# A nanobody against a helical face of a Burkholderiales ATPase

A methionine sits on a helix in the middle of this site, with other hydrophobic side chains beside it and acidic ones around the edge. It belongs to our target, an ATPase with chaperone activity from Burkholderiales, of which the sequence may be a single domain. Every structure and outcome here is computed, not measured.

Target sequence: MNDSITLPASFVSLYQPEGRTRPELPLREIAERHELCEDMAQMLAEPARALPLALGITEADVLERMHAVAGADDTGLSPAEATWVVRRLAELLGWPDPGA

Starting nanobody (VHH): EVQLVESGGGVVQPGGSLRLSCAASGFTFSYYWMHWVRQAPGKGPEWVSSINQKGDKTLYADSVKGRFTISRDNSKNTLYLQMNSLRPEDTALYYCARTPINIADLGTYKGYFSYSSQGTLVTVSS

A model of the two together, with the target as the first chain:
């Protein structure tokens, strides 16, 4: 099979220490984390798209709620991964990037 | 490629037991919540049970609490459903599904049906 891994630079950078307080992950493991985070963003897109109209709230309010969902203890995501998920979600929805 | 393959279904009398298995491949099994969903003839899908990534949190539909036990073995990439005290209303095609989060946090989550499989048929008849 194809051993090449194509990952967004924004995702790989989550595992590149500047202060060296955390170890680098192997690239294969980063790819597995990326699949999980992408799946989460894709799954949240349909419910998120409906919420501004349904609840009368802004797109930014929706993304804040989705950040709480992605960051919940039972997701197994780090805070950096959860933030990435929400930014990816905004991209999928065509909404302003919350962390630009 | 993500694959989920159910097995262990069969015909059993009321009060009997069956153990279903779901063999997973093509993804990192331990990263995901896993679920059992069933579909009885002429009805829509019904959520049955869920288990978190580590297997230490389980959830059950009221209709199966106390009779069904969900479990997982991450070393074998396998999800299980032990079904005891089976009733005719448990007759259904049983499917497993994965999600990156607890589906209770999203209310209705249709994504767990996007990895459809043949399922495994459980028939409870006297």
């Amino acid at each position: 099979m194809n051993d090449s891994i194509t990952l967004p630079a924004s995702f790989v950078s989550l595992y590149q220490p500047e202060g060296r307080t955390r170890p680098e992950l192997p690239l294969r493991e980063i790819a597995e984390r990326h699949e999980l985070c992408e799946d989460m963003a894709q799954m949240l897109a349909e419910p998120a798209r409906a919420l501004p109209l349904a609840l009368g709230i802004t797109e930014a309010d929706v993304l804040e709620r989705m950040h709480a969902v992605a960051g919940a203890d039972d997701t197994g995501l780090s805070p950096a991964e959860a933030t990435w998920v929400v930014r990816r979600l905004a991209e999928l929805l065509g909404w302003p990037d919350p962390g630009a | 490629e993500v694959q989920l393959v159910e097995s262990g279904g069969g015909v059993v009398q009321p009060g009997g037991s069956l153990r279903l298995s779901c063999a997973a491949s093509g993804f990192t099994f331990s990263y995901y919540w896993m679920h059992w969903v069933r579909q009885a003839p002429g009805k829509g899908p019904e959520w049955v049970s869920s288990i978190n990534q580590k297997g230490d949190k389980t959830l059950y539909a009221d209709s199966v609490k106390g009779r069904f036990t969900i479990s997982r073995d991450n070393s074998k990439n396998t999800l299980y459903l032990q079904m005891n005290s089976l009733r005719p209303e448990d007759t259904a095609l049983y499917y497993c599904a994965r999600t990156p989060i607890n589906i209770a946090d999203l209310g209705t989550y249709k994504g767990y049906f996007s990895y459809s499989s043949q399922g495994t048929l459980v028939t409870v008849s006297s």

Numbering runs sequentially along each chain, without an antibody scheme. All mutations are in the nanobody, and each trial builds on the running best, initially the starting design.

## The rim and the central hydrophobic patch

Trial 1 swaps Tyr31 to Leu and leaves predicted binding about the same. The tyrosine lies against the target's Glu32, Arg33 and Leu36, whereas leucine only grazes them. Close packing by the ring seems dispensable, but with nothing gained, Tyr31 stays.

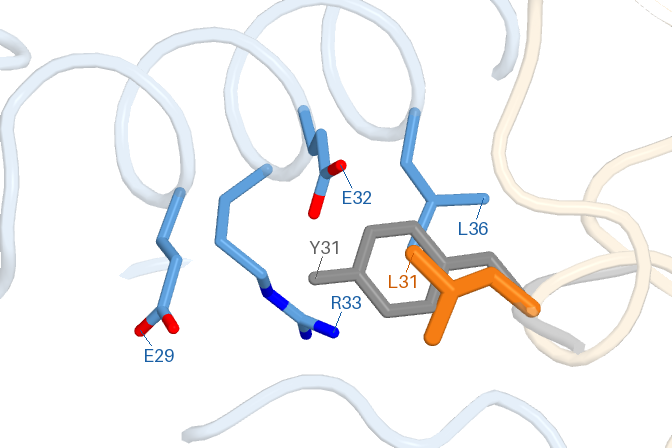
Tyr31 to Leu, with the old side chain in gray, the new one in orange, and target Glu29, Glu32, Arg33 and Leu36 in blue. The close-ups each come from a single predicted structure, whose polar contacts are dashed; the text counts only contacts that most of the models share.

In trial 2, Arg98 to Leu with Leu106 to Phe pushes predicted binding downward. Position 98 loses its salt bridge to target Asp39. Phe106 moves from target Met43 to Leu44 and Pro47, and the nanobody's Tyr109 also leaves Met43. I suspect the lost charge pair, though the mutations cannot be separated. Neither is kept.

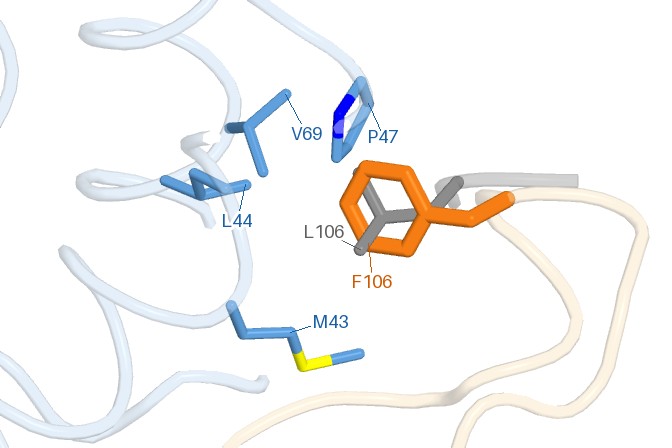
Leu106 to Phe beside target Met43, Leu44, Pro47 and Val69.

Trial 3, Pro100 to Met, is computed to fall far below the running best and is dropped. Proline fits against target Asp39, Met40 and Met43, while the methionine variant cannot be placed reliably. A long side chain probably lacks room where the compact ring sits.

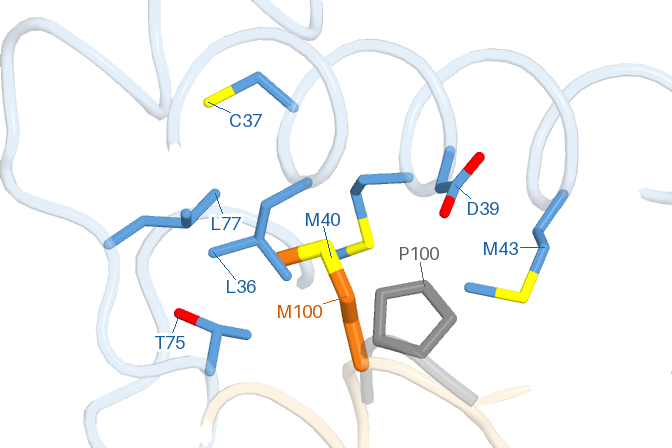
Pro100 to Met among target residues including Leu36, Asp39, Met40 and Met43.

Swapped into the running best in trial 4, Tyr109 to Ile makes little difference to predicted binding. The side chain trades target Met43 for Pro47, apparently an even exchange of nonpolar contacts, and Tyr109 remains.

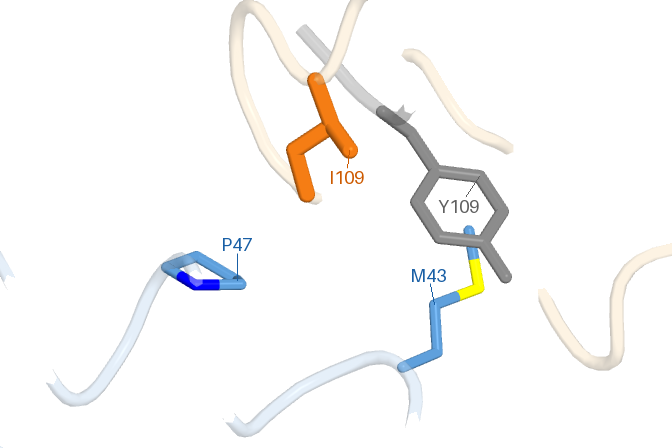
Tyr109 to Ile near target Met43 and Pro47.

In trial 5, Pro100 to Gly pushes modelled binding upward and gives a new running best. Glycine gives up proline's packing and merely brushes target Leu36, Asp39, Met40 and Thr75. The nanobody's Tyr32 loses its hydrogen bond to Asp39 and its Tyr109 leaves Met43, but its Ile101 now reaches target Val69. Perhaps a freer loop seats that isoleucine better, although the contacts alone hardly explain the gain.

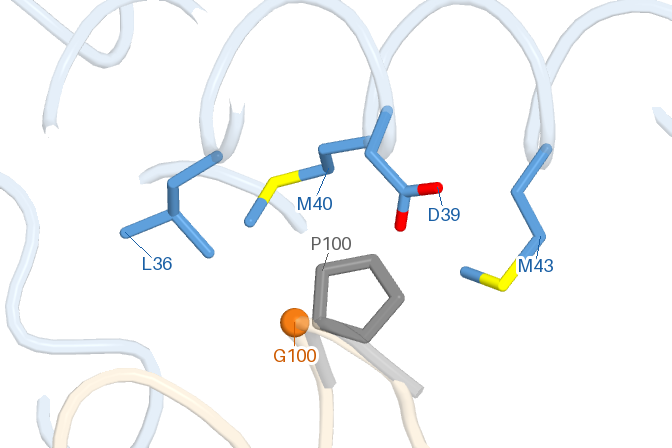
Pro100 to Gly opposite target Leu36, Asp39, Met40 and Met43.

## The long CDR3 loop and its neighbours

Trial 6, Leu106 to Gly, lands far below the running best in the prediction. In the Gly100 background, Leu106 rests on target Leu44, and without it no dependable binding mode emerges. Glycine both removes a hydrophobic contact and loosens the backbone, and either could be responsible. The leucine stays.

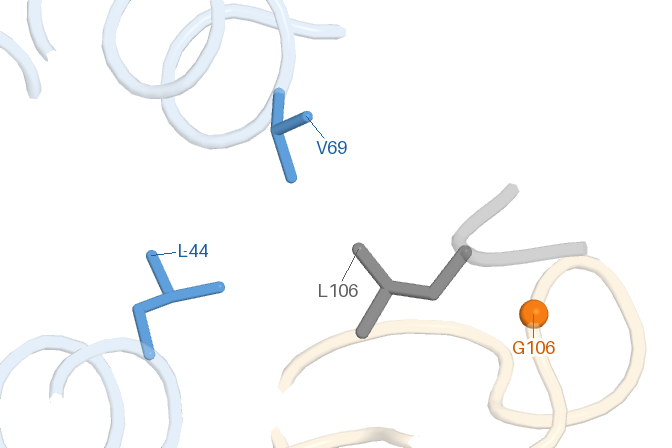
Leu106 to Gly, laid onto the earlier design's pose, with target Leu44 and Val69.

Trial 7 combines Tyr31 to Arg, Gln53 to Tyr and Asp105 to Ala, which together severely impair predicted binding and are discarded. The model is too uncertain to show new contacts. Arginine may be unwelcome where Tyr31 meets target Arg33, and tyrosine may not reproduce Gln53's hydrogen bonds to the backbone of target Asp74 and Thr75. Alanine removes a negative charge close to Asp74, but any benefit is hidden in the combination.

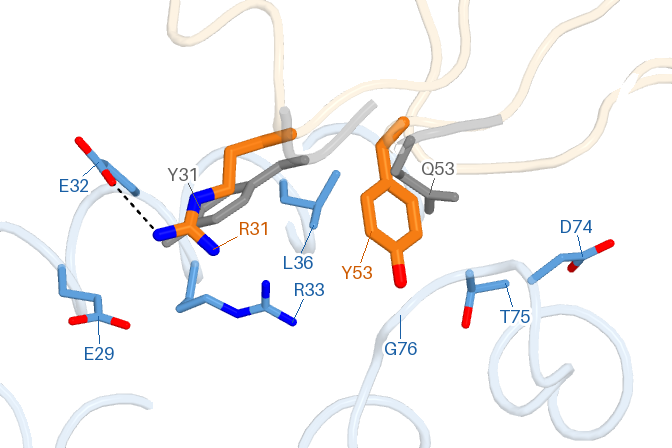
Tyr31 to Arg and Gln53 to Tyr, with target residues including Glu32, Arg33, Asp74 and Thr75.

In trial 8, Gly26 to Pro, Tyr31 to Phe and Gly100 to Leu drive predicted binding sharply downward, leaving no trustworthy pose. Gly26 only skims target Glu35, though proline there could distort the loop, and phenylalanine keeps the ring that meets target Leu36. Given the methionine result, crowding by Leu100 is my leading guess. None is carried forward.

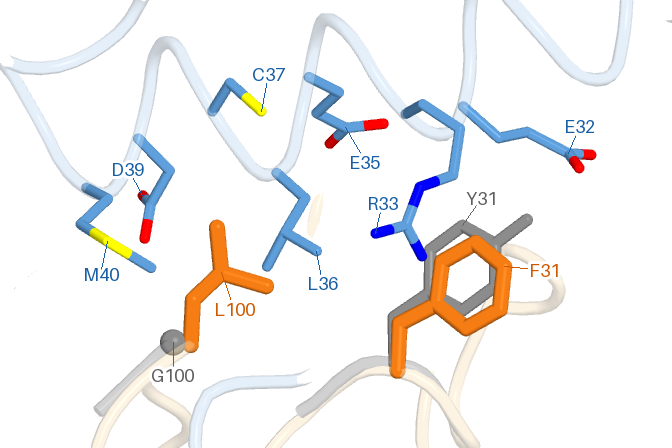
Tyr31 to Phe and Gly100 to Leu, laid onto the earlier design's pose, near target Glu32, Arg33, Leu36, Asp39 and Met40.

For trial 9, modelling Tyr109 to Lys places it far below the running best, with no convincing complex, so it is rejected. At this stage the tyrosine leans on target Pro47. Since isoleucine is tolerated in the starting background, the trouble is more likely a charge on a nonpolar surface than the missing ring.

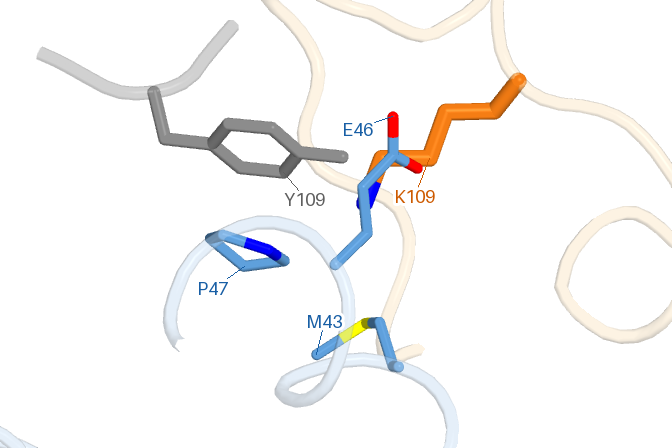
Tyr109 to Lys, laid onto the earlier design's pose, with target Met43, Glu46 and Pro47.

Introduced in trial 10, Gly100 to Gln greatly weakens predicted binding and is set aside. Glycine lies just within reach of target Leu36, Asp39 and Met40, while the glutamine variant has no well-defined placement. Polar or not, a long side chain seems hard to accommodate here.

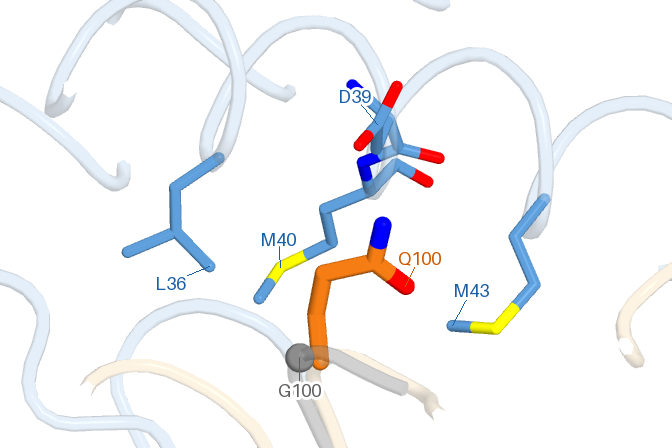
Gly100 to Gln facing target Leu36, Asp39, Met40 and Met43.

In trial 11, Gly100 to Pro, Ile101 to Leu and Asp105 to Leu push predicted binding upward, and all three enter the running best. Proline again fits against target Asp39, Met40 and Met43. Leu101 keeps isoleucine's contacts with target Met40, Met43 and Val69 and adds Leu44 and Thr75. Leu105 has no lasting partner, but the like charge near target Asp74 is gone.

Elsewhere in the nanobody, Thr28 and Tyr32 gain hydrogen bonds to target Glu32 and Asp39 respectively, and Ile103 meets Met43. Its Trp33 loses its hold on Asp74, and its Gln53 loses the bond to Thr75. Wider hydrophobic coverage and less repulsion are both plausible reasons, but no single mutation can take the credit.

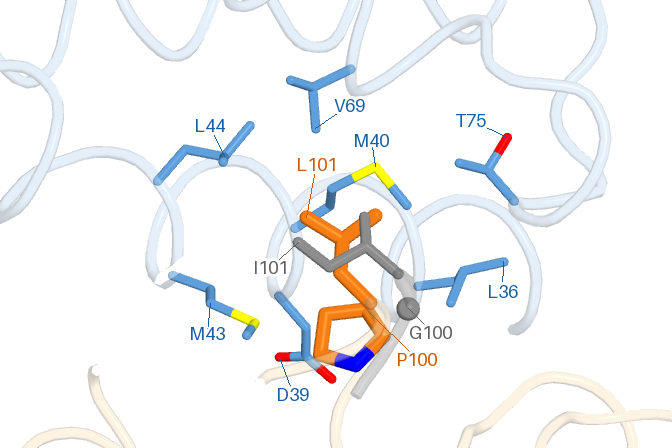
Ile101 to Leu and Gly100 to Pro, with target residues including Met40, Met43, Leu44, Val69 and Thr75.

## The acidic edges and the helix around Met43

Trial 12, Trp33 to Tyr, comes out level with the running best in the prediction. Tyrosine hydrogen-bonds to target Asp74, which tryptophan now scarcely reaches, while the nanobody's Ile103 slips off Met43. The new bond may do little more than replace bonds to water. Trp33 is retained.

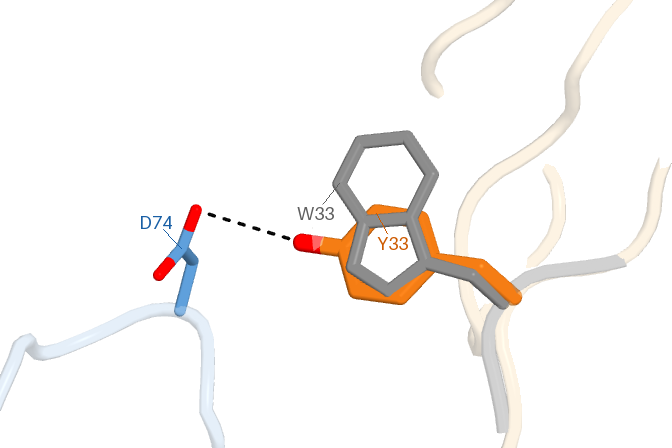
Trp33 to Tyr beside target Asp74.

Swapped in together in trial 13, Tyr31 to Gly and Thr108 to Val impair predicted binding and are not kept. Packing against target Glu32, Arg33 and Leu36 dwindles to glancing contact with Leu36 and Thr75, and the nanobody's Thr28 and Ile103 lose their partners. Position 108 has no stable contact either way, which points tentatively to Gly31. As leucine is tolerated there, some bulk or backbone restraint may be what matters.

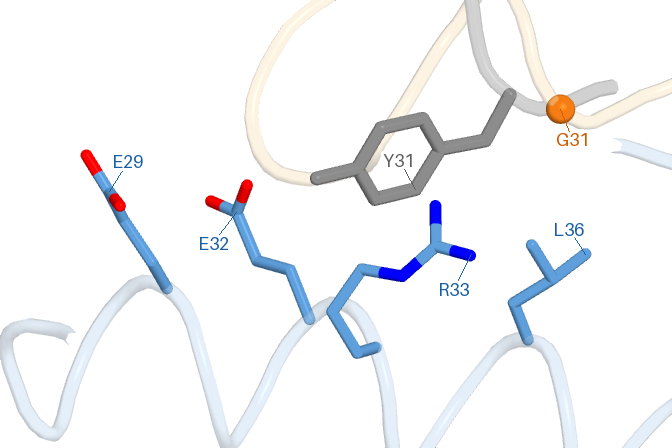
Tyr31 to Gly beside target Glu29, Glu32, Arg33 and Leu36.

In trial 14, Arg98 to Tyr with Pro100 to Leu sends expected binding steeply downward, and both are dropped. There is no reliable complex to inspect. However, Arg98 by now forms salt bridges with target Glu35 and Asp39, which tyrosine cannot do, and leucine probably overfills proline's place against the helix. Either could account for the fall.

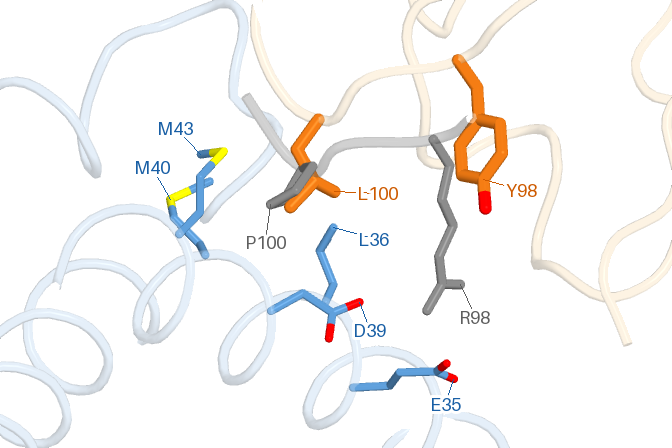
Pro100 to Leu and Arg98 to Tyr, with target Glu35, Leu36, Asp39, Met40 and Met43.

Trial 15 brings Trp33 to Tyr, Leu101 to Ile and Tyr112 to Arg, and the prediction places it below the running best, which stands. Tyr33 again bonds to target Asp74. Ile101 keeps target Met40 and Met43 but loses Leu44, Val69 and Thr75. Arg112 gives up tyrosine's contact with Met43, which the nanobody's Ile103 also leaves as its Tyr109 moves in. Since Tyr33 alone is neutral, thinner packing at 101, 112 or both is the likely cause.

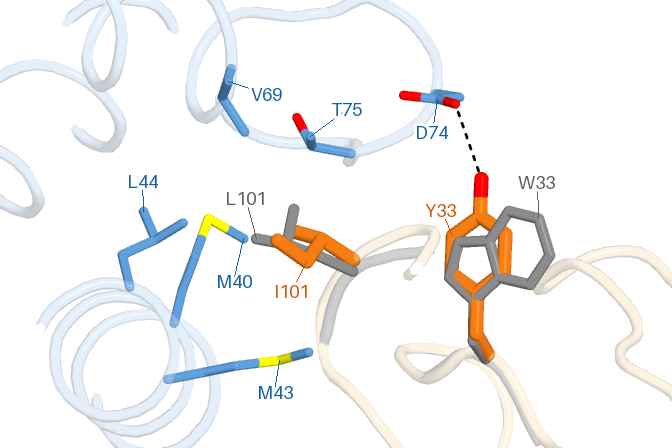
Leu101 to Ile and Trp33 to Tyr, with target Met40, Met43, Leu44, Val69, Asp74 and Thr75.

In trial 16, Thr28 to Lys with Thr108 to Asn boosts predicted binding, and both are carried forward. Lysine lies against target Glu32 in place of threonine's hydrogen bond. Position 108 still has no settled contact, and the nanobody's Ile103 leaves Met43. A positive charge may suit this acidic edge, though no salt bridge appears and lysine is not tested alone.

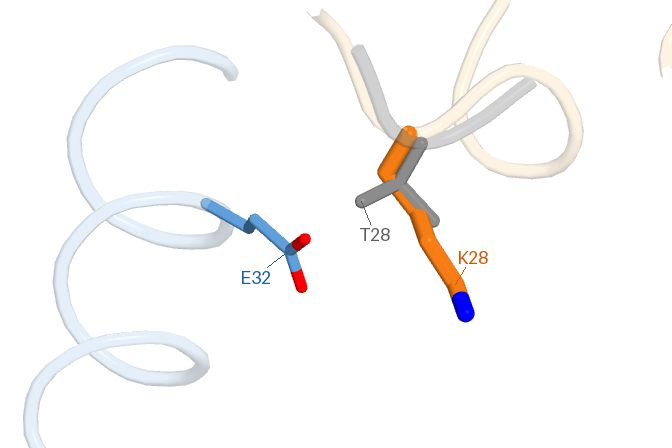
Thr28 to Lys next to target Glu32.

In trial 17, Thr99 to Leu pushes predicted binding far downward, so threonine stays. Both side chains rest on target Met43, and the nanobody's Trp33 and Gln53 even regain their contacts with target Asp74 and Thr75. The contacts do not explain this loss.

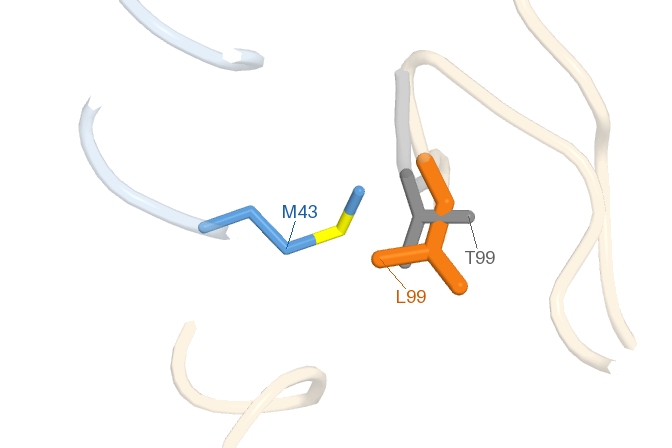
Thr99 to Leu against target Met43.

## The interface as a whole

The best design overall comes from trial 16. It differs from the start by Thr28 to Lys, Ile101 to Leu, Asp105 to Leu and Thr108 to Asn. Its predicted binding ranks far above the start's, and its interface is modelled with confidence.

Final sequence: EVQLVESGGGVVQPGGSLRLSCAASGFKFSYYWMHWVRQAPGKGPEWVSSINQKGDKTLYADSVKGRFTISRDNSKNTLYLQMNSLRPEDTALYYCARTPLNIALLGNYKGYFSYSSQGTLVTVSS

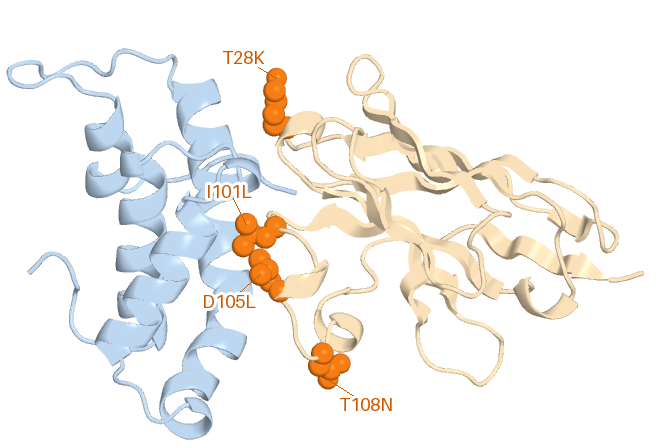
The final complex, with the target in pale blue, the nanobody in pale orange, and side chains that differ from the start as orange spheres.

The predictions favor a binder that covers the target's Met40 and Met43 with nonpolar surface. Pro100 and Leu101 meet both, while Thr99, Leu106 and Tyr112 gather around Met43. Around that core they favor a positive Arg98 facing target Glu35 and Asp39, with Tyr32 hydrogen-bonding to Asp39 and Gln53 to the backbone of target Asp74. Positions 31 and 109 accept tyrosine or a sizeable aliphatic side chain. Lysine at 28 and an uncharged residue at 105 also look favorable, though that evidence, like the evidence for 98 and 101, comes from combined mutations.

The predictions argue against long side chains at 100, where only proline and glycine fare well among those tried. They also disfavor leucine at 99, glycine at 106, lysine at 109 and probably glycine at 31.